Target: YdhG-like domain-containing protein from Flavobacteriaceae

Target sequence: MEHETITNPLYIDVALRRMIKKHLPHLQIRKDDSSGFEAAGTIPTQQGKQKVDGFYFASTVPKPNDCRLYFFPIYTDPSLFENLDPVLRKCLKGKSCFHIKKMDDSLKSSIEAMIDKGISLYKEKGLLTS

Starting minibinder: MSEKEKELLKEFKKEMKEKQKKFNKKLGKDIDVDDFDYEKYIEGNVDPDTLEDLAHAVAMQHGPKFKNFVNQ

Modelled complex:
């Protein structure tokens, strides 16, 4: 077997955090500890009725049986993600949270592509530093 | 949505509205948690995992200060 599927939620969490951290310093990290991870854009803006130092982008939260990936771009701009990989879309609960129970290389690549698309969206909106 | 699911969502909205009132009063803000489309978000599936994800989405739509307040 040349590739193995990751099924441990903590290892899935490590992989997800690494995927998001690839986009530093265009993102900022608000939280990176054992309870979770949160990233936002880097340009001060308004989110709802509040001034923020960056627009929320994504979070991860490891759970006993899965890892939660909260991905805000799919909630705010769902039409941009109409062609999401079907395996990844099946992980989506509600409108913004993916419940990842196992992750092979194919799903990993699909998540990376989704994150890249979210980054491109935020750059287009002027939410990320160059 | 079943009558039980409608009641669960109603109680969830009530809880979020109470947290909004405390947040707005304590911090001088004017957020409105009803600016969120709850029914669209859940698409007729109301269970504990969906409510947790909904709480996160509502909190994050109104910024990190409200999220931190809700999680106290």
């Amino acid at each position: 077997m040349e590739h193995e599927t990751i099924t441990n939620p903590l290892y899935i969490d490590v992989a997800l955090r690494r995927m998001i951290k690839k986009h530093l310093p265009h993102l900022q990290i608000r939280k990176d500890d054992s309870s979770g991870f949160e990233a936002a854009g880097t340009i001060p803006t308004q989110q709802g009725k509040q001034k923020v130092d960056g627009f929320y982008f994504a979070s991860t939260v490891p759970k006993p049986n899965d890892c939660r990936l909260y991905f805000f771009p799919i909630y705010t701009d769902p039409s941009l993600f109409e062609n999401l990989d079907p395996v990844l879309r099946k992980c989506l609960k509600g409108k913004s949270c993916f419940h990842i129970k196992k992750m092979d290389d194919s799903l990993k690549s699909s998540i990376e592509a989704m994150i890249d698309k979210g980054i491109s969206l935020y750059k287009e909106k002027g939410l990320l530093t160059s | 949505m079943s009558e039980k699911e409608k009641e669960l969502l109603k109680e969830f909205k009530k809880e979020m509205k109470e947290k909004q009132k405390k947040f707005n009063k304590k911090l001088g803000k004017d957020i409105d948690v009803d600016d969120f489309d709850y029914e669209k978000y859940i698409e007729g599936n109301v269970d504990p995992d969906t409510l947790e994800d909904l709480a996160h989405a509502v909190a994050m739509q109104h910024g990190p200060k409200f999220k931190n307040f809700v999680n106290q």

All structures and binding outcomes here are computational predictions, and none has been measured.

## Candidate 1

His56Glu + Gly63Leu changes the binder's helix 2 and the following loop. The starting design has no reliable placement on the target, so its contacts are unknown. The predicted effect on binding is negative. The candidate also lacks a dependable pose, leaving the drop unexplained.

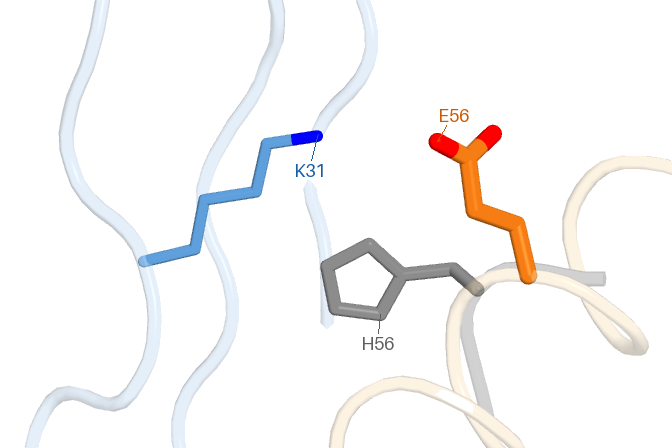
His56Glu near target Lys31, with the old binder overlaid on the new pose; old side chains are gray, new ones orange and target residues blue. Here and below, any dashes link polar atoms that lie close in one sampled model; the text counts only contacts that most of the models share.

## Candidate 2

Lys40Gln + Asp49Gly removes charges from a binder loop and helix 2, at positions without known contacts. The computed verdict is destabilizing for binding. Placement remains uncertain, though glycine may weaken the helix.

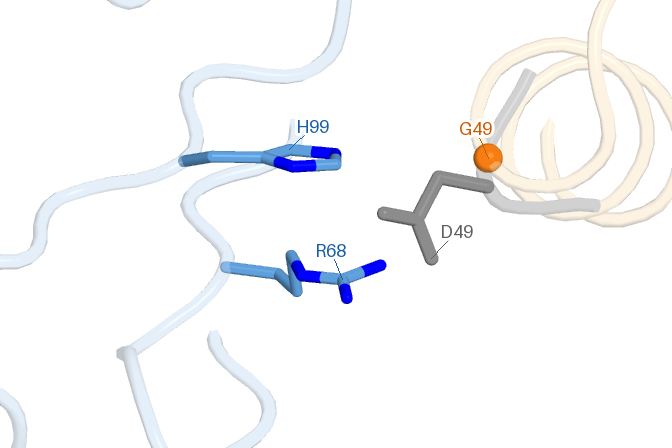
Asp49Gly with target Arg68 and His99.

## Candidate 3

Lys40Leu + Glu52Thr replaces the same loop lysine and another helix 2 acid, again without known partners. Put simply, the binder is predicted to stick less tightly. No trustworthy contacts emerge to explain why.

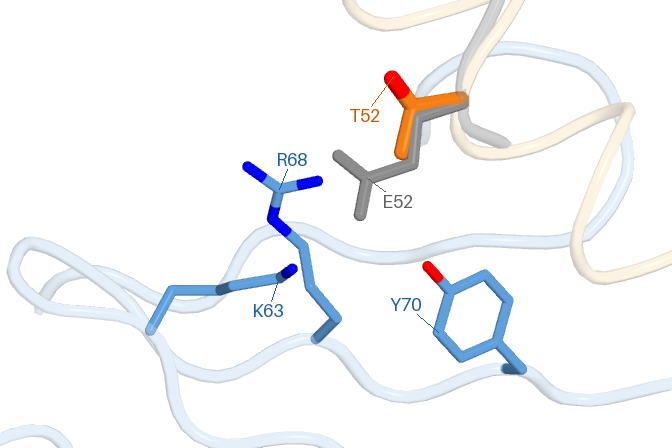
Glu52Thr with target Lys63, Arg68 and Tyr70.

## Candidate 4

Lys65Val + Lys67Asp replaces two lysines in helix 3 of the still unplaced binder. Per the model, this probably lowers affinity. The pose stays unresolved, so the cause is unclear.

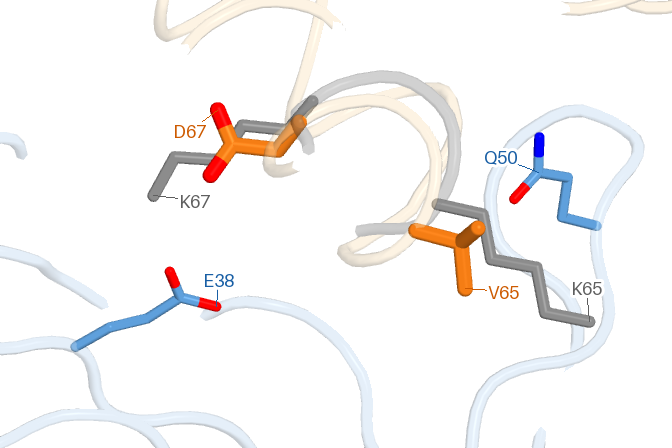
Lys65Val + Lys67Asp with target Glu38 and Gln50.

## Candidate 5

Ile31Glu + His56Arg puts charges in a binder loop and helix 2, where no contacts are established. Relative to the running best, still the starting design, the pair seems to disfavor the modelled complex. There is again no reliable interface to interpret.

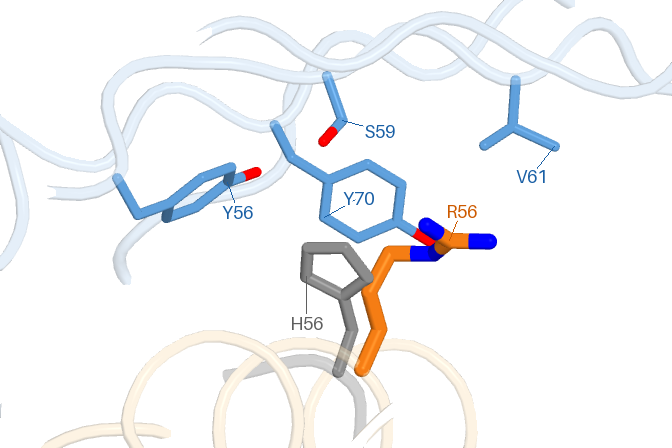
His56Arg with target Tyr56, Ser59, Val61 and Tyr70.

## Candidate 6

Thr50Met + Asp53Asn changes two residues one turn apart on helix 2, neither with known contacts. The takeaway is that predicted binding improves greatly, and this becomes the running best.

The binder now has a defined pose. Met50 rests against target Lys93 and Gly94. Asn53 sits against target Cys97 and hydrogen bonds to His99 and the Lys93 backbone. Methionine plausibly covers the target loop better than short threonine, while asparagine supplies a hydrogen bond donor that aspartate lacks. Their separate contributions are unknown.

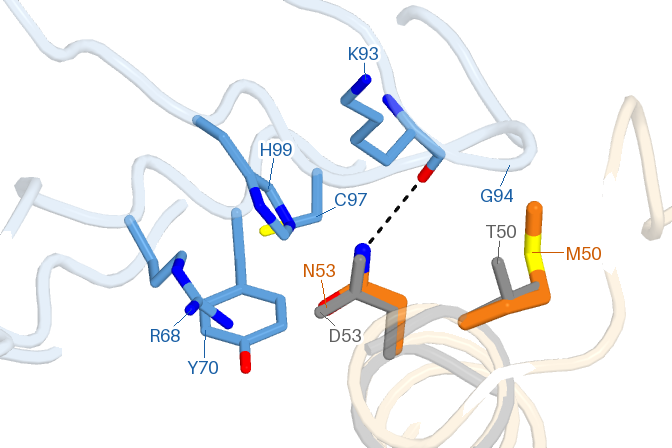
Thr50Met + Asp53Asn with target Arg68, Tyr70, Lys93, Gly94, Cys97 and His99.

## Candidate 7

Glu43Asn + Gly63Gln alters two binder loops. Glu43 forms a salt bridge with target Lys95, and Gly63 grazes target Gln47. The predicted effect on binding is strongly negative, and the pose becomes unreliable. Losing an acid beside a lysine-bearing loop could be responsible, as could losing glycine's freedom to turn.

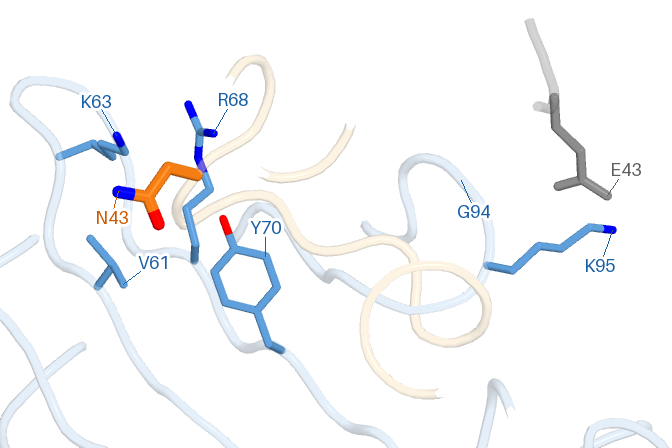
Glu43Asn overlaid on the earlier pose, with target Val61, Lys63, Arg68, Tyr70, Gly94 and Lys95.

## Candidate 8

Ile31Asn + Pro64Tyr replaces a loop residue that brushes target Gln50 and a helix 3 proline that leans on target Arg30. The computed verdict is heavily destabilizing for binding. No dependable placement survives. Proline may shape the start of helix 3, and tyrosine may be too bulky there.

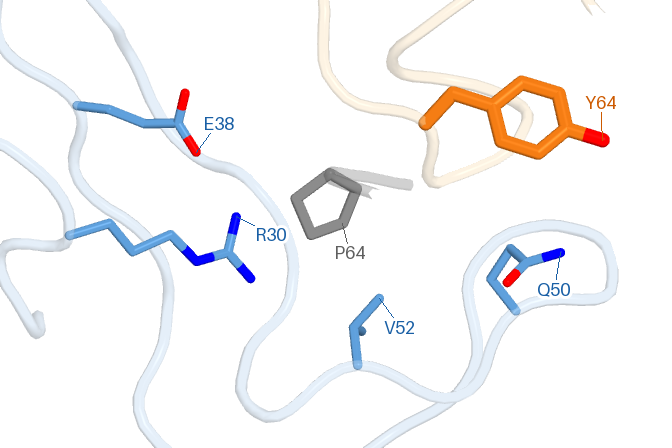
Pro64Tyr with target Arg30, Glu38, Gln50 and Val52.

## Candidate 9

Leu54Met + His62Phe changes helix 2. Leu54 has no lasting target contact, and His62 lightly touches target Gln47 and Gln50. Put simply, the binder is predicted to stick more tightly, and both mutations join the running best.

Met54 stays off the interface. The backbones of binder Phe62 and Lys65 now hydrogen bond to target Gln50, and binder Asp30 settles against target Lys49. The pair may help indirectly, by positioning the end of helix 2 against this target region.

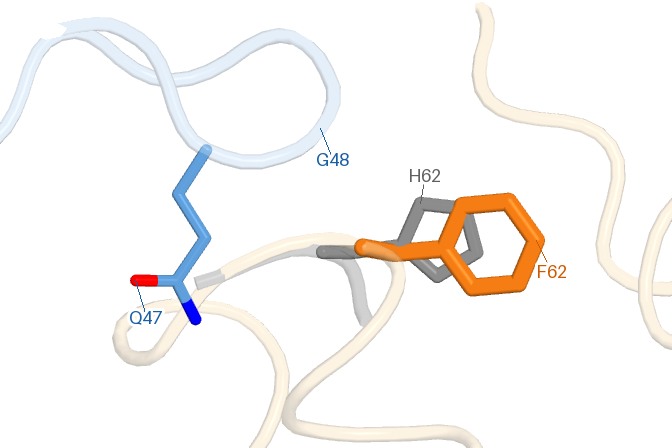
His62Phe with target Gln47 and Gly48.

## Candidate 10

Asn53Met + Pro64Val changes helices 2 and 3. Asn53 hydrogen bonds to target Lys93 and His99, while Pro64 now lies against target Gln47 and Val52. Per the model, this probably lowers affinity sharply. The pose is no longer credible. Methionine cannot reproduce the amide's hydrogen bonds, and valine lacks proline's rigidity, so either could be the cause.

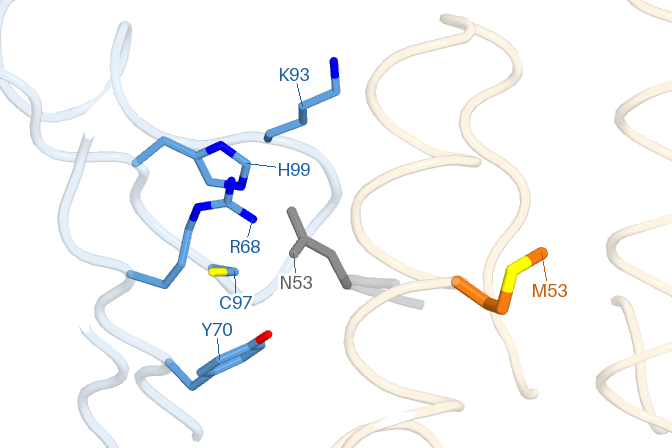
Asn53Met overlaid on the earlier pose, with target Arg68, Tyr70, Lys93, Cys97 and His99.

## Candidate 11

Asn53Asp + Ala59Ser changes the helix 2 asparagine that meets target Lys93, Cys97 and His99, plus an alanine off the interface. Relative to the running best, the pair seems to strongly disfavor the modelled complex.

Asp53 keeps the Cys97 and His99 contacts and gains a salt bridge to target Arg68, but loses the Lys93 backbone bond. Binder Asp30 also parts from target Lys49, and Ser59 makes no persistent contact. The new charge pair apparently cannot cover these losses.

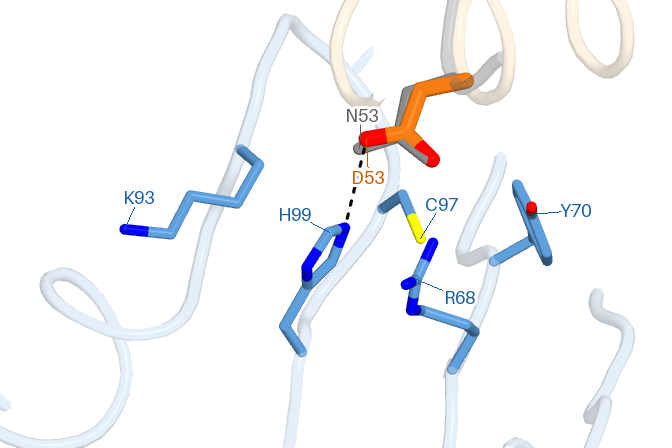
Asn53Asp with target Arg68, Tyr70, Lys93, Cys97 and His99.

## Candidate 12

Met50Trp + His56Phe introduces hydrophobic rings into helix 2. Met50 covers target Lys93 and Gly94, and His56 nestles against target Tyr56 and Tyr70. The takeaway is that predicted binding deteriorates severely, leaving no reliable pose. Tryptophan may crowd the target loop, or the tyrosines may suit a smaller, more polar neighbor than phenylalanine.

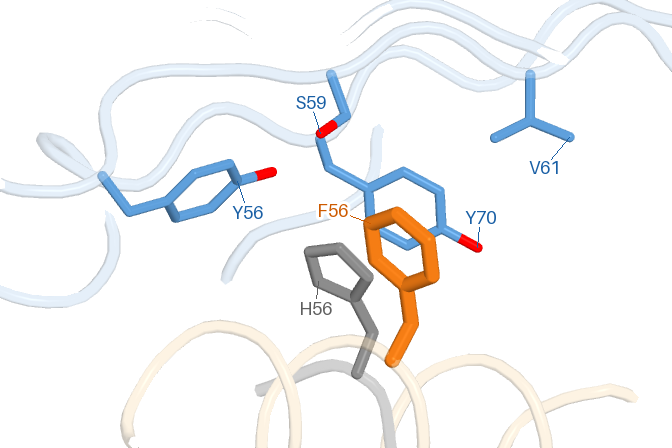
His56Phe with target Tyr56, Ser59, Val61 and Tyr70.

## Candidate 13

Phe62Leu + Gly63Arg alters the turn out of helix 2, where both residues hydrogen bond through their backbones to target Gln50. The predicted effect on binding is strongly negative. The binder's placement becomes uncertain. Backbone bonds depend on the turn's shape, which may need glycine, consistent with the earlier leucine and glutamine candidates at position 63.

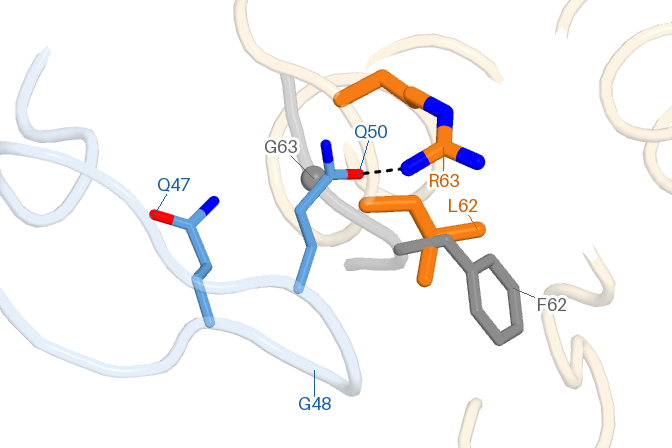
Phe62Leu + Gly63Arg with target Gln47, Gly48 and Gln50.

## Candidate 14

Asp49Leu + Pro64Lys changes helices 2 and 3. Asp49 forms a salt bridge with target Arg68 and contacts Lys93 and His99, while Pro64 meets target Gln47 and Val52. The computed verdict is heavily destabilizing for binding, with no trustworthy pose. Leucine cannot pair with arginine's charge, and lysine may loosen the start of helix 3.

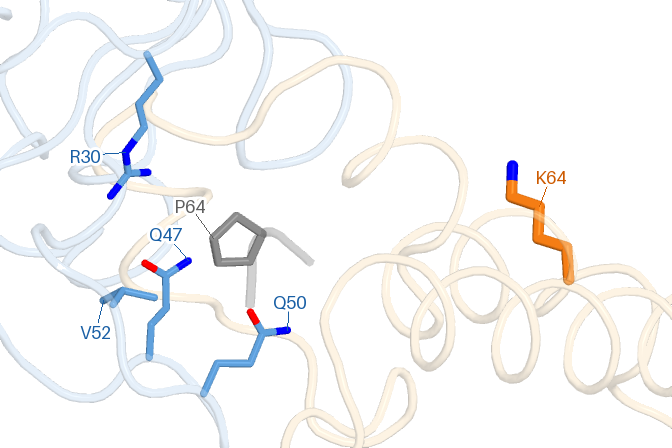
Pro64Lys overlaid on the earlier pose, with target Arg30, Gln47, Gln50 and Val52.

## Candidate 15

Asp30Trp + Met50Thr replaces a loop acid paired with target Lys49 and restores the original threonine where Met50 meets target Lys93 and Gly94. Put simply, the binder is predicted to stick far less tightly. Trp30 only skims Lys49, and Thr50 only skims Gly94. The lost salt bridge and reduced packing probably both matter.

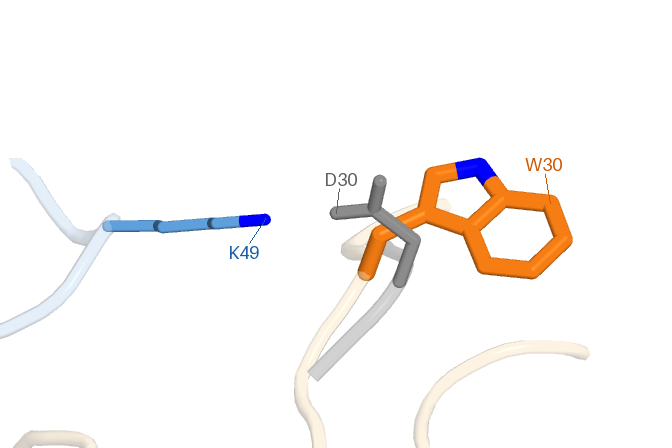
Asp30Trp with target Lys49.

## Candidate 16

Glu52Ser + Lys65Phe changes helices 2 and 3. Glu52 forms salt bridges with target Lys63 and Arg68, and Lys65 contacts target Gln50, including through a backbone hydrogen bond. Per the model, this probably lowers affinity sharply. The pose cannot be trusted. Serine, like the earlier threonine, lacks the charge and reach for that basic patch, though Phe65 may also contribute.

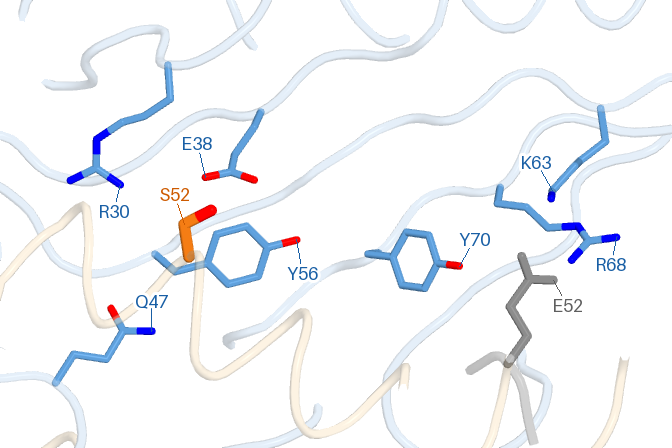
Glu52Ser overlaid on the earlier pose, with target Arg30, Glu38, Gln47, Tyr56, Lys63, Arg68 and Tyr70.

## Candidate 17

Asn53Asp + Val58Ala changes the helix 2 amide bonded to target Lys93 and His99, along with a valine off the interface. Relative to the running best, the pair seems to strongly disfavor the modelled complex.

Asp53 hydrogen bonds to target Tyr70 and His99, and binder His56 gains a bond to target Tyr56, while Ala58 stays clear. The Lys93 backbone bond disappears again, as do salt bridges from binder Asp30 and Asp47. Similar losses with different companion mutations suggest that position 53 needs asparagine's donor group.

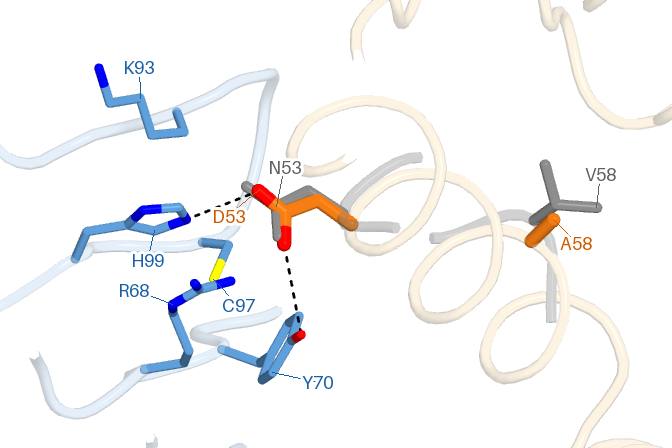
Asn53Asp + Val58Ala with target Arg68, Tyr70, Lys93, Cys97 and His99.

## Candidate 18

Glu43Asp + Asn71Asp shortens the loop acid paired with target Lys95 and adds a charge to helix 3, off the interface. The takeaway is that predicted binding improves, and both mutations are kept.

Asp43 trades the Lys95 salt bridge for close contact with target Gly94 and a hydrogen bond to its backbone. Asp71 makes no lasting contact, and binder Lys67 loses a salt bridge to target Glu38. A short acid may fit this loop more snugly, although Asp71 could help through overall charge.

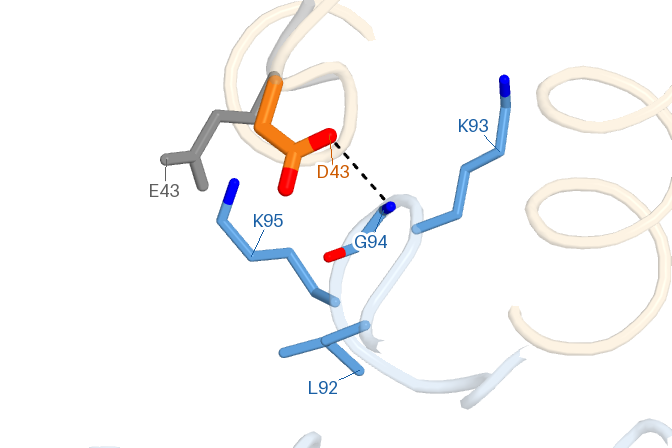
Glu43Asp with target Leu92, Lys93, Gly94 and Lys95.

## What the predictions favor

Candidate 18 is the overall best, with a confidently modelled interface and far better predicted binding than the start. It carries Glu43Asp + Thr50Met + Asp53Asn + Leu54Met + His62Phe + Asn71Asp.

Final sequence: MSEKEKELLKEFKKEMKEKQKKFNKKLGKDIDVDDFDYEKYIDGNVDPDMLENMAHAVAMQFGPKFKNFVDQ

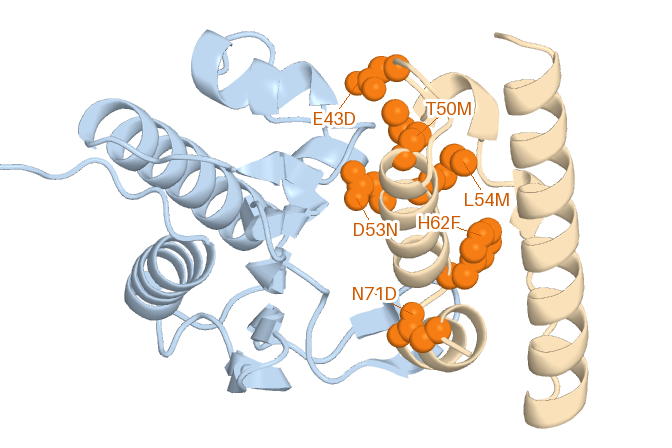
The final complex, with the target pale blue, the binder pale orange and side chains that differ from the start as orange spheres.

The predictions favor close contact with the target stretch from Lys93 to His99. That calls for a flexible hydrophobic residue at binder position 50, an amide at 53 and a short acid at 43. Binder Asp49 and Glu52 meet the basic patch at target Lys63 and Arg68, while Asp30 and Asp47 pair with target Lys49 and Lys93.

Binder His56 and Met60 lie against the target's aromatic surface of Tyr56, Tyr70 and Phe72. Binder Phe36, Tyr41 and Gln61 meet target Tyr75, though these three and Met60 are untested by mutation. The binder's Phe62, Gly63 and Pro64 turn appears to position backbone bonds to target Gln50.

The predictions argue against removing interface acids, placing aspartate or methionine at 53, placing threonine or tryptophan at 50, and replacing Gly63 or Pro64. Every candidate changes two residues, so each single-position preference remains an inference.